The target is a cyclic nucleotide-binding domain protein from Bacteriovoracales.

Target sequence: MNDFLNNEGPKPIKFKKGQVLYVEGEPSNYVYLIKSGIVKLIKEDAGRLVAIARLKDKEFIGLESFFSDSSRKESAVAVEETNAFMIKRNDLKGAMKTCPEWMNDLISLMSGRLENTMDILRAHRISDDLEQGFGFGQDEEVKIKKSLEEYKKKKGL

Starting minibinder sequence: MDKDEAEEAAEFMIDFLEFLLDRWRDFLQALIKNMEPGKDLEEAREDFEEMEKIVKSAIEEFRKDRD

This is the structural model for those sequences.
């Protein structure tokens, strides 16, 4: 699974609880593979934060918008200490060129279809975090909003 | 292109394809639990089932050729 990620390209990185990985609208320059910890994908809806996904170890963050060459469709925040590998867009694109064309075509198609399914979830205000109410506490949402704004300011967004 | 490098990239992409299927299945499960039955839900379910079949078959054929 992780041969590409272990030795020659990926860089280990740690995120503290509350730390932002990326924000909605940002260019999609990196993908993350979680080694430990939990990251929530977050979208703003009517002034409120909605957690649309909860990702854990062995899961990828940011692949959907990365392969579609679009800007980030949502923000990503570590909700506990998270260790991950950061994979540059160019390194991943290089690896994709060595794969059979059917793999690349299929990934593109699946990424688009996955995004459509996520659009339906958002339209009906459904979180895939259904496994026991992993919404935000009032204090948690305020802290996350603050972290997102600070991140945007640092990145000139 | 180095054969060993190409094989490593292909295995990474297979892991990614399987991850996408798992995430899509999770999203579909969320839809099923939270939407009333209807045309949109049925189309989403059929779309996933068709893609799952294609991806699993393609991975299986790729692995046969690897040996």
């Amino acid at each position: 699974m992780n041969d590409f990620l272990n030795n020659e390209g990926p860089k280990p990185i740690k995120f503290k609880k509350g730390q932002v990985l990326y924000v909605e609208g940002e260019p999609s320059n990196y993908v993350y593979l979680i080694k430990s910890g939990i990251v929530k994908l977050i979208k703003e809806d009517a002034g409120r934060l909605v957690a649309i996904a909860r990702l854990k170890d062995k899961e990828f963050i940011g692949l959907e918008s990365f392969f579609s060459d679009s800007s980030r469709k949502e923000s990503a925040v570590a909700v506990e200490e998270t260790n991950a590998f950061m994979i540059k867009r160019n390194d991943l694109k290089g690896a994709m060129k060595t794969c059979p064309e059917w793999m690349n075509d299929l990934i593109s198609l699946m990424s688009g279809r996955l995004e459509n399914t996520m659009d339906i979830l958002r339209a009906h205000r459904i979180s895939d975090d259904l496994e026991q109410g992993f919404g935000f506490g009032q204090d948690e949402e305020v802290k996350i909003k603050k972290s997102l704004e600070e991140y945007k300011k640092k990145k000139g967004l | 292109m180095d054969k060993d490098e190409a094989e490593e990239a292909a295995e990474f992409m297979i892991d990614f394809l399987e991850f996408l299927l798992d995430r899509w299945r999770d999203f579909l499960q969320a839809l099923i639990k939270n939407m009333e039955p209807g045309k949109d839900l049925e189309e989403a379910r059929e779309d996933f089932e068709e893609m799952e079949k294609i991806v699993k078959s393609a991975i299986e054929e790729f692995r046969k050729d690897r040996d």

All structures and binding outcomes here come from computation, and none has been measured.

The mutant I14D + L20K + L28F is a poorer predicted binder than the starting design. In that parent, binder Ile14 rests against target Met103 and binder Leu20 against target Met110, while binder Leu28 only grazes target Thr117. The mutant cannot be placed reliably, so its contacts are unknown. Putting charges against two methionines is a plausible cause, since a charged group pays to shed water and gains little from a nonpolar neighbour.

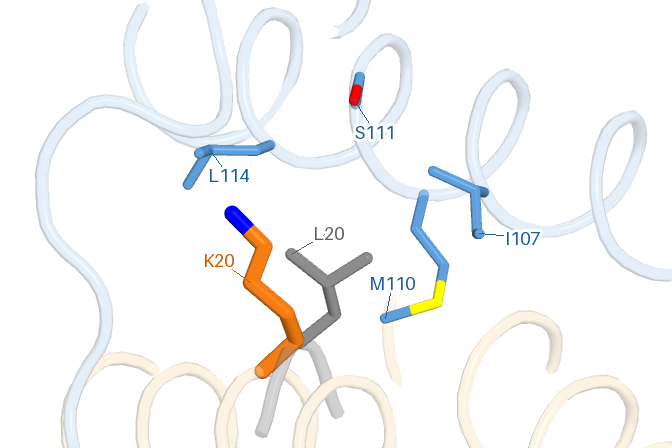
L20K near target Ile107, Met110 and Leu114, with the old side chain in gray, the new one in orange and target residues in blue. In every panel, a dashed line is a polar contact in that particular model; the text counts only contacts that most of the models share.

D15N + D47E is predicted to be tolerated, and the parent stays. Binder position 15 has no lasting contact with the target as either residue. Binder Asp47 forms a salt bridge with target Arg113, whereas the longer glutamate only brushes it, which suggests that this particular bridge is dispensable.

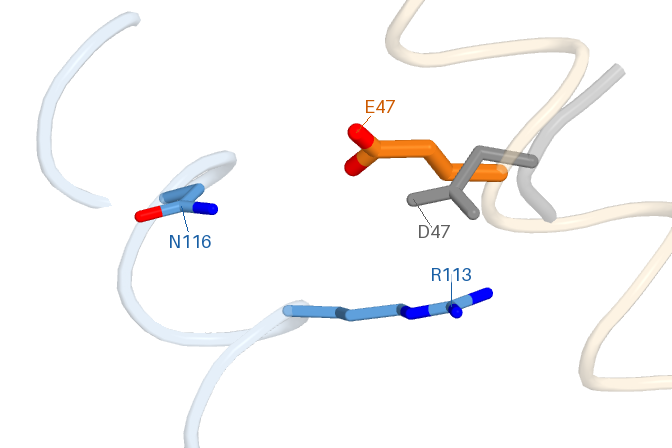
D47E beside target Arg113 and Asn116.

A30V + M51A leaves predicted binding about level, so it is not adopted. Valine shifts binder position 30 from target Leu130 to Leu121. Alanine at binder position 51 gives up the methionine's contacts with target Leu109 and Met110. Either these contacts matter little or the two mutations offset each other.

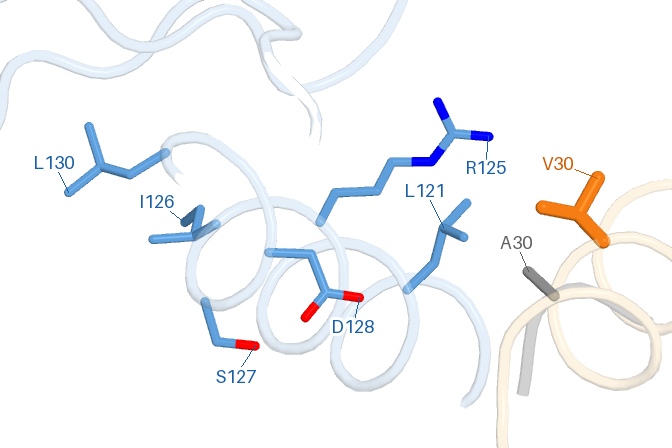
A30V with target Leu121, Ile126 and Leu130.

W24F + D47E + V55I is predicted to be damaging. In the parent, binder Trp24 lies against target Arg113, Leu114 and Thr117 and hydrogen-bonds to the threonine, while binder Val55 meets target Leu106 and Met110. No dependable arrangement emerges for the mutant. Because D47E was tolerated earlier, suspicion falls on the smaller ring at 24 or the bulkier branched side chain at 55.

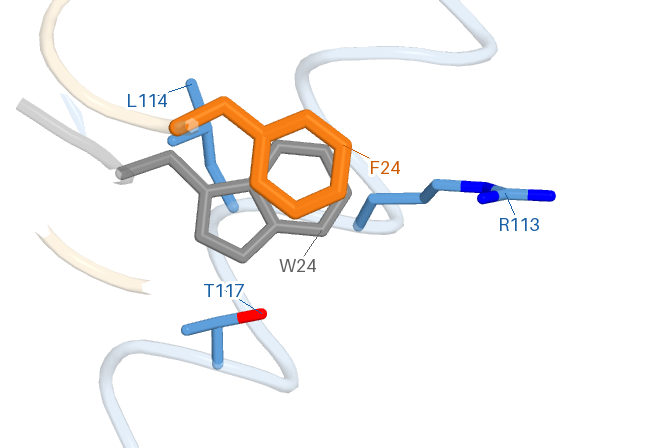
W24F among target Arg113, Leu114 and Thr117.

F27N + L31I is a far better predicted binder and becomes the parent. Binder Phe27 lay against target Leu114, Met118 and Leu121. The smaller asparagine keeps Leu121 and hydrogen-bonds to target Thr117, while binder Ile31 adds Thr117 to the leucine's contacts with target Ile120 and Leu121.

The neighbours adjust too: binder Trp24 loses its hydrogen bond to Thr117, binder Leu20 reaches target Ile107, and binder Arg23 reaches target Leu114. Removing the large ring may let the helix settle differently while supplying a polar partner for the threonine, although neither mutation is tested alone.

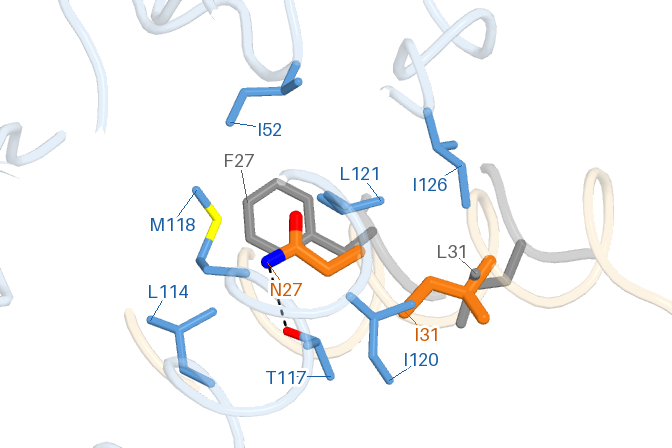
F27N + L31I around target Leu114, Thr117, Ile120 and Leu121.

E5S + D15E + L17R is predicted to be severely damaging. Binder Glu5 and Asp15 have no persistent target partners, but binder Leu17 nestles against target Leu106 and Ile107. The mutant's placement is too uncertain to give contacts. A long, charged arginine in that hydrophobic patch is the likeliest culprit.

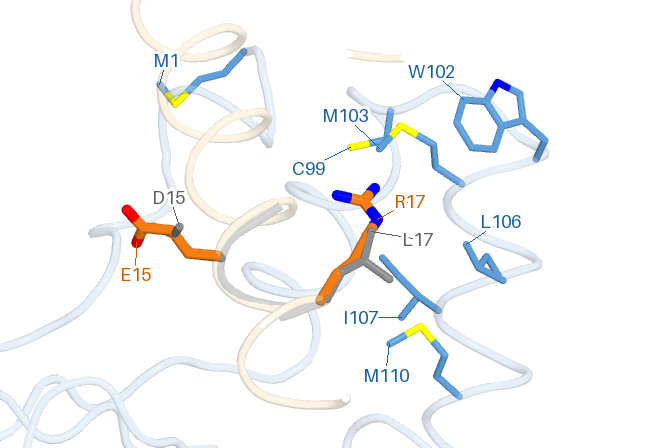
L17R and D15E, with target residues including Met103, Leu106 and Ile107.

With L17E + F19V, the design is a poorer predicted binder. Binder Glu17 meets target Ile107 and Met110 but not Leu106, leaving a carboxylate in nonpolar surroundings. Binder Phe19 spanned target Glu59, Phe60 and Leu63, whereas valine reaches only Phe60. Both the charge and the lost coverage could contribute, and a new salt bridge from binder Arg23 to target Glu64 does not make up the difference.

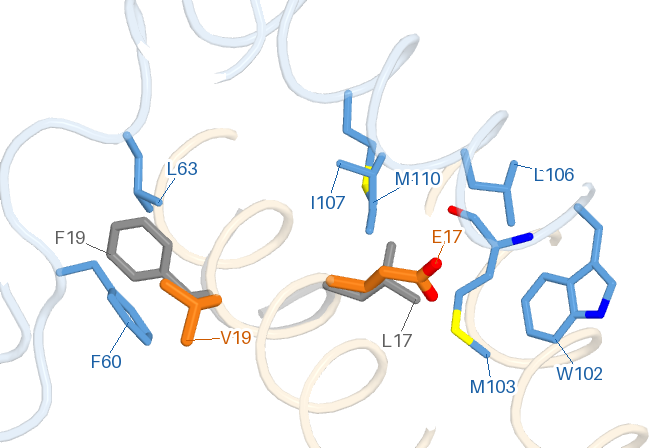
L17E + F19V with target Phe60, Leu63, Leu106, Ile107 and Met110.

M35K + A58S is predicted to be tolerated, without displacing the parent. Binder Met35, in the loop between the helices, touches target His124 and Ile126, while lysine merely skims His124. Binder Ser58 keeps the alanine's contact with target Trp102. Both sites appear to accept a polar residue.

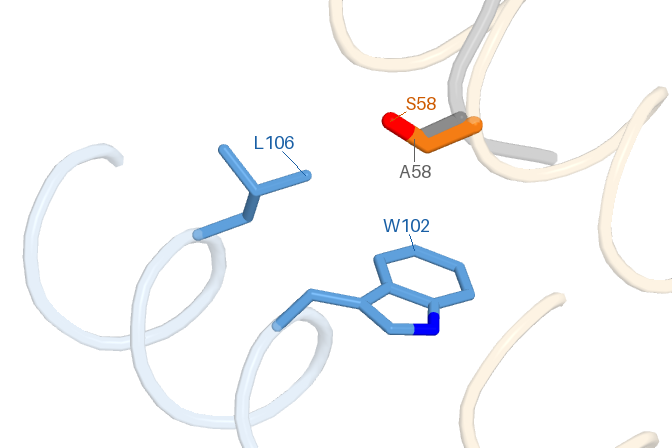
A58S next to target Trp102 and Leu106.

A9V + D26H + V55M is predicted to be advantageous, and all three mutations are carried forward. Binder Ala9 hardly reached target Thr98 and Cys99, whereas valine makes a steady contact with target Ala95. Binder Asp26 sat at the fringe of target Asp128 and Leu130. Histidine lies against Asp128 and hydrogen-bonds to it, plausibly turning a repulsion between acids into an attraction.

Binder Met55 keeps the valine's partners, target Leu106 and Met110. Elsewhere, binder Arg23 gains a salt bridge to target Glu59 and a hydrogen bond to the backbone of target Arg54, and binder Ile59 reaches target Trp102. The gain belongs to the combination.

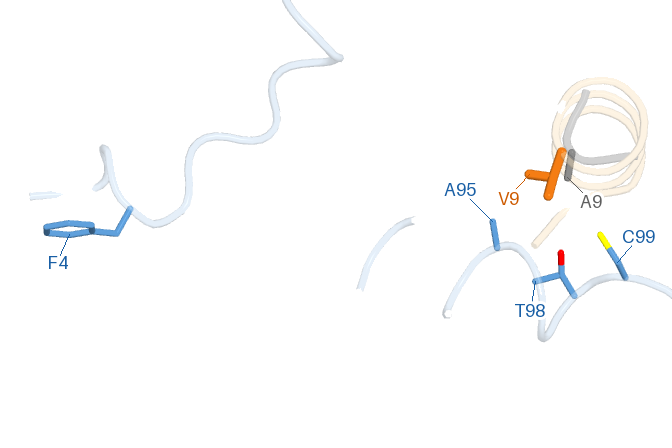
A9V near target Phe4, Ala95, Thr98 and Cys99.

F19Q + R23N yields a poorer predicted binder. Binder Gln19 retains target Glu59 and Phe60 but loses Leu63, as valine did. Binder Asn23 keeps only target Leu114, giving up the arginine's contact with target Leu55, its hydrogen bond to the Arg54 backbone and its salt bridges to Glu59 and Asp128. A short, neutral amide probably cannot replace a long cation between these acidic groups, though the lost ring may also count.

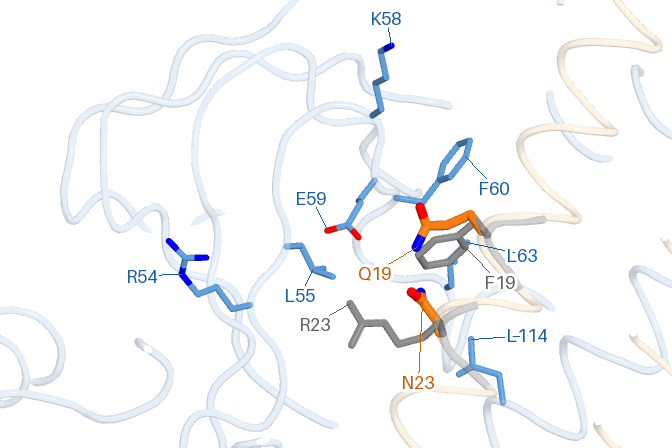
F19Q + R23N with target Arg54, Leu55, Glu59, Phe60, Leu63 and Leu114.

N34D + I59T is predicted to be damaging. Binder position 34 still touches target Ile126, and binder position 59 still touches target Trp102, so the contacts do not explain the result. Possibly the added charge or the more polar threonine suits these hydrophobic partners less well.

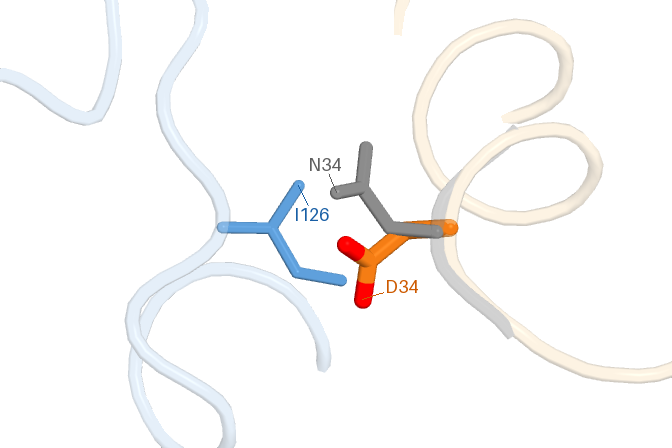
N34D beside target Ile126.

The mutant L20F + L21I is a poorer predicted binder. Binder Leu20 fits against target Ile107 and Met110. Phenylalanine keeps Met110 and spreads to target Leu63, Ser111 and Leu114, but leaves Ile107. Binder position 21 holds Met110 with either side chain, while binder Ile59 loses target Trp102. The ring may be too bulky for this site, and touching more residues need not mean a better fit.

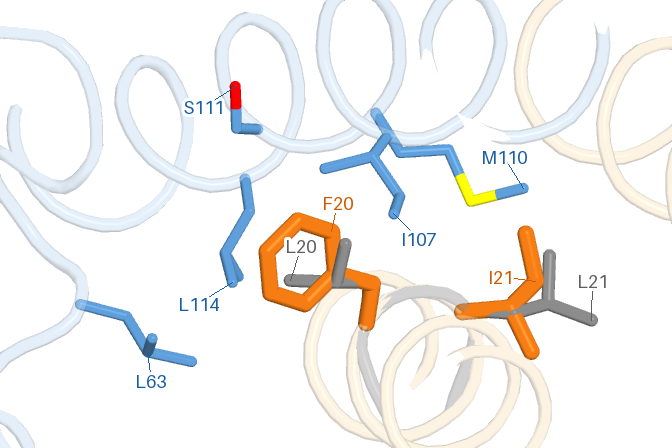
L20F + L21I among target Leu63, Ile107, Met110, Ser111 and Leu114.

M13A + M35L is predicted to be tolerated, and the parent is retained. Binder Met13 reaches target Leu92, Ala95, Met96, Cys99 and Met103, of which alanine keeps only Met96. Binder Leu35 preserves the contacts with target His124 and Ile126. Neighbours may compensate for the trimmed methionine, as binder Glu8 and Val9 now meet target Phe4 and binder Phe12 meets target Met96.

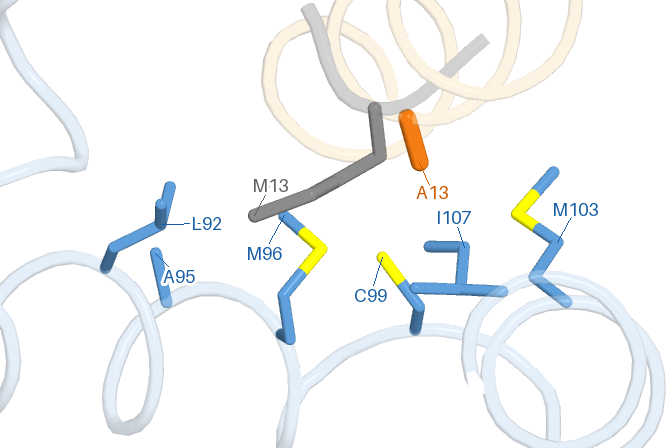
M13A with target Leu92, Ala95, Met96, Cys99 and Met103.

For L17Q + A58K, predicted binding is essentially unchanged, so neither mutation is kept. Binder Gln17 exchanges target Leu106 for Met103 and Met110 while keeping Ile107. Binder Lys58 extends beyond the alanine's partner, target Trp102, to Leu106. Position 17 may bear a neutral polar group more easily than a charge, although the lysine could be masking a cost.

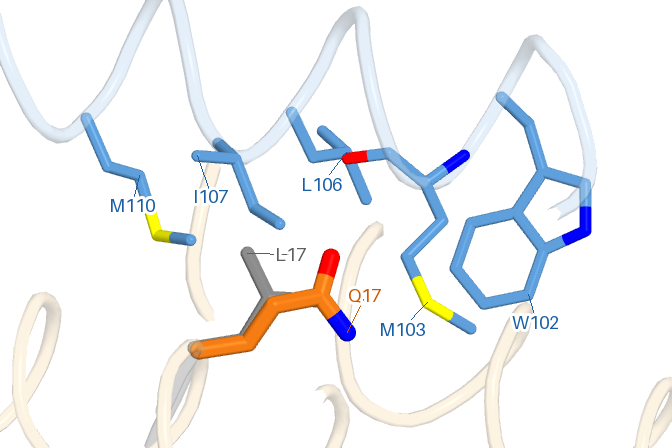
L17Q near target Met103, Leu106, Ile107 and Met110.

M1L + F16Y + F62H is a much poorer predicted binder. Binder position 1 keeps its contact with target Thr98. Binder Phe16 sits among target Phe60, Leu63, Phe66 and Ile107, and tyrosine trades Phe66 for Phe67, bringing a hydroxyl into a hydrophobic pocket. Binder His62 keeps target Trp102 and Met103 but loses Pro100.

Binder Phe19 also loses target Leu63, and binder Arg23 loses its bond to the target backbone. Added polarity at either aromatic site could underlie the drop.

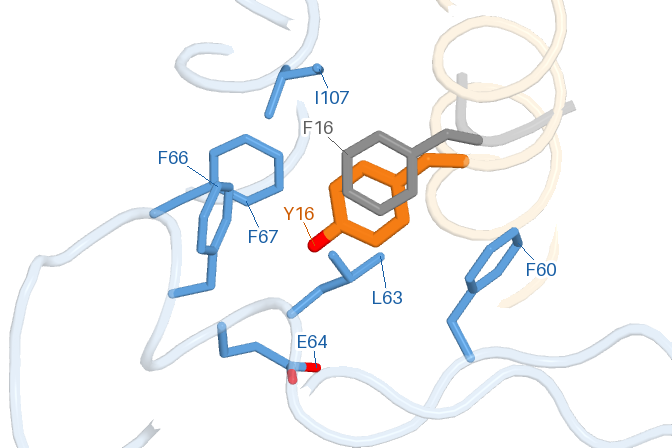
F16Y among target Phe60, Leu63, Phe66, Phe67 and Ile107.

I14V + M35L + F62W is predicted to be tolerated, leaving the parent in place. Binder position 14 stays at the edge of target Met103, and binder Leu35 again keeps target His124 and Ile126. Binder Trp62 holds target Trp102 and Met103 and, like histidine, loses Pro100. That lost contact is therefore unlikely by itself to explain the previous mutant's decline.

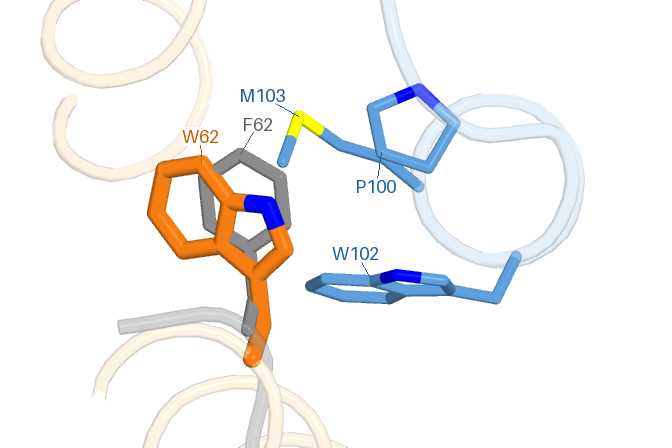
F62W beside target Pro100, Trp102 and Met103.

L20F + D47I is predicted to be strongly damaging. It alters binder Leu20, which meets target Ile107 and Met110, and removes the salt bridge from binder Asp47 to target Arg113. The modelled complex is too uncertain to interpret. This drop exceeds that of L20F + L21I, hinting that isoleucine at 47 adds a cost. Since glutamate was tolerated there without the bridge, a charged or polar character may matter more than the exact pairing.

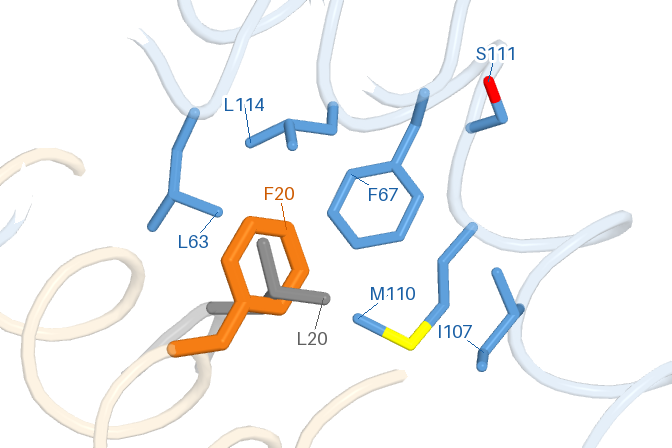
L20F with target Leu63, Ile107, Met110 and Leu114.

F16M + L21M + I31F gives a poorer predicted binder. Binder Met16 keeps target Phe60, Leu63 and Ile107 and swaps Phe66 for Phe67 and Leu92. Binder Met21 still meets target Met110, and binder Phe31 retains target Thr117, Ile120 and Leu121. However, binder Arg23 loses its links to target Glu59 and the Arg54 backbone, and binder Phe12 leaves target Leu92. Changes of shape may thus disturb neighbours even when hydrophobicity is preserved.

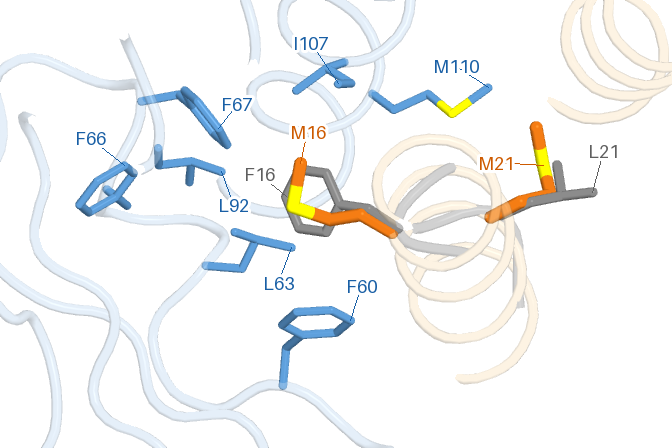
F16M + L21M with target Phe60, Leu63, Phe66, Leu92, Ile107 and Met110.

A30L + A58K is predicted to be advantageous and becomes the parent. Binder Ala30 only grazed target Leu121 and Ile126, whereas leucine settles against target Leu121, Asp128 and Leu130. Binder Lys58 again spans target Trp102 and Leu106, presumably using the hydrocarbon part of its side chain. Binder Leu17 and Trp24 gain target Met110, while binder Ile31 loses target Leu121. Leucine plausibly fills space that alanine left open, but A58K, previously paired with L17Q, may share the credit.

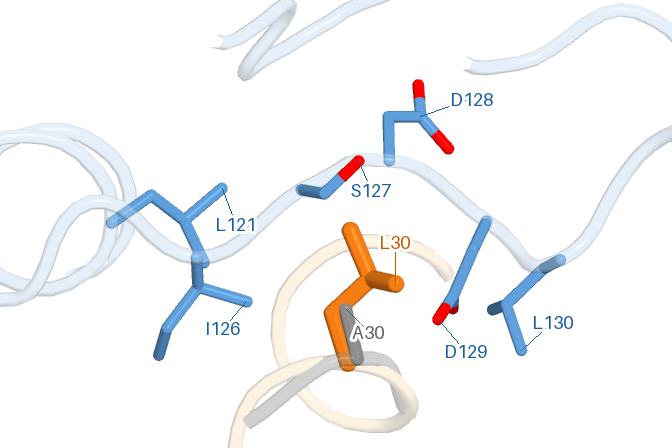
A30L with target Leu121, Ile126, Asp128 and Leu130.

This design is the best overall and a far better predicted binder than the start, with a confidently modelled interface. It carries A9V + D26H + F27N + A30L + L31I + V55M + A58K.

Final sequence: MDKDEAEEVAEFMIDFLEFLLDRWRHNLQLIIKNMEPGKDLEEAREDFEEMEKIMKSKIEEFRKDRD

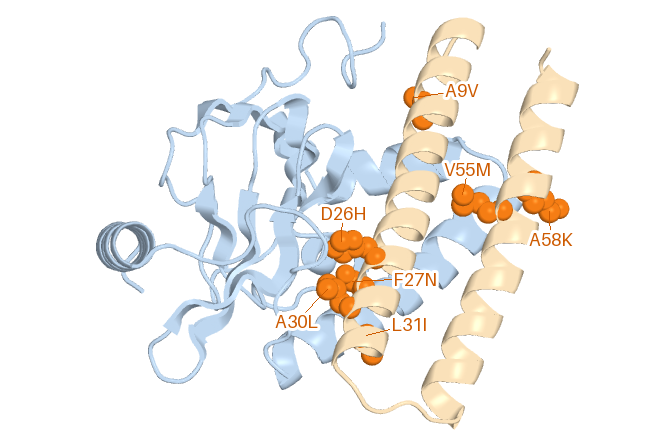
The final complex, with the target in pale blue, the binder in pale orange and side chains that differ from the start as orange spheres.

For this target, the predictions favor a well-fitted hydrophobic face along the binder's first helix, bearing in mind that every mutant combines several changes. Binder Phe16 and Phe19 cover the region around target Phe60 and Leu63, with binder Phe12 alongside. Binder Leu17, Leu20 and Leu21 cover the helical patch formed by target Leu106, Ile107 and Met110, and binder Trp24 meets target Met110 and Arg113. From the second helix, binder Met55, Lys58, Ile59 and an aromatic residue at 62 extend the interface over target Leu106 and Trp102.

The favored polar residues have specific partners: binder Arg23 between target Glu59 and Asp128, binder His26 at target Asp128, and binder Asn27 at target Thr117. An acidic residue at binder position 47 suits target Arg113. Branched hydrophobic side chains at binder positions 9, 30 and 31 appear to fit the ends of the interface, while positions 13, 35 and 51 seem more forgiving.

The predictions argue against charges at binder positions 17 and 20, a ring at 20, smaller side chains at 19 or 24, and the loss of Arg23. They also counsel caution with tyrosine or methionine at 16, aspartate at 34, isoleucine at 47, threonine at 59 and histidine at 62. Overall, they favor matching each side chain's size and polarity to its site over simply adding hydrophobic bulk.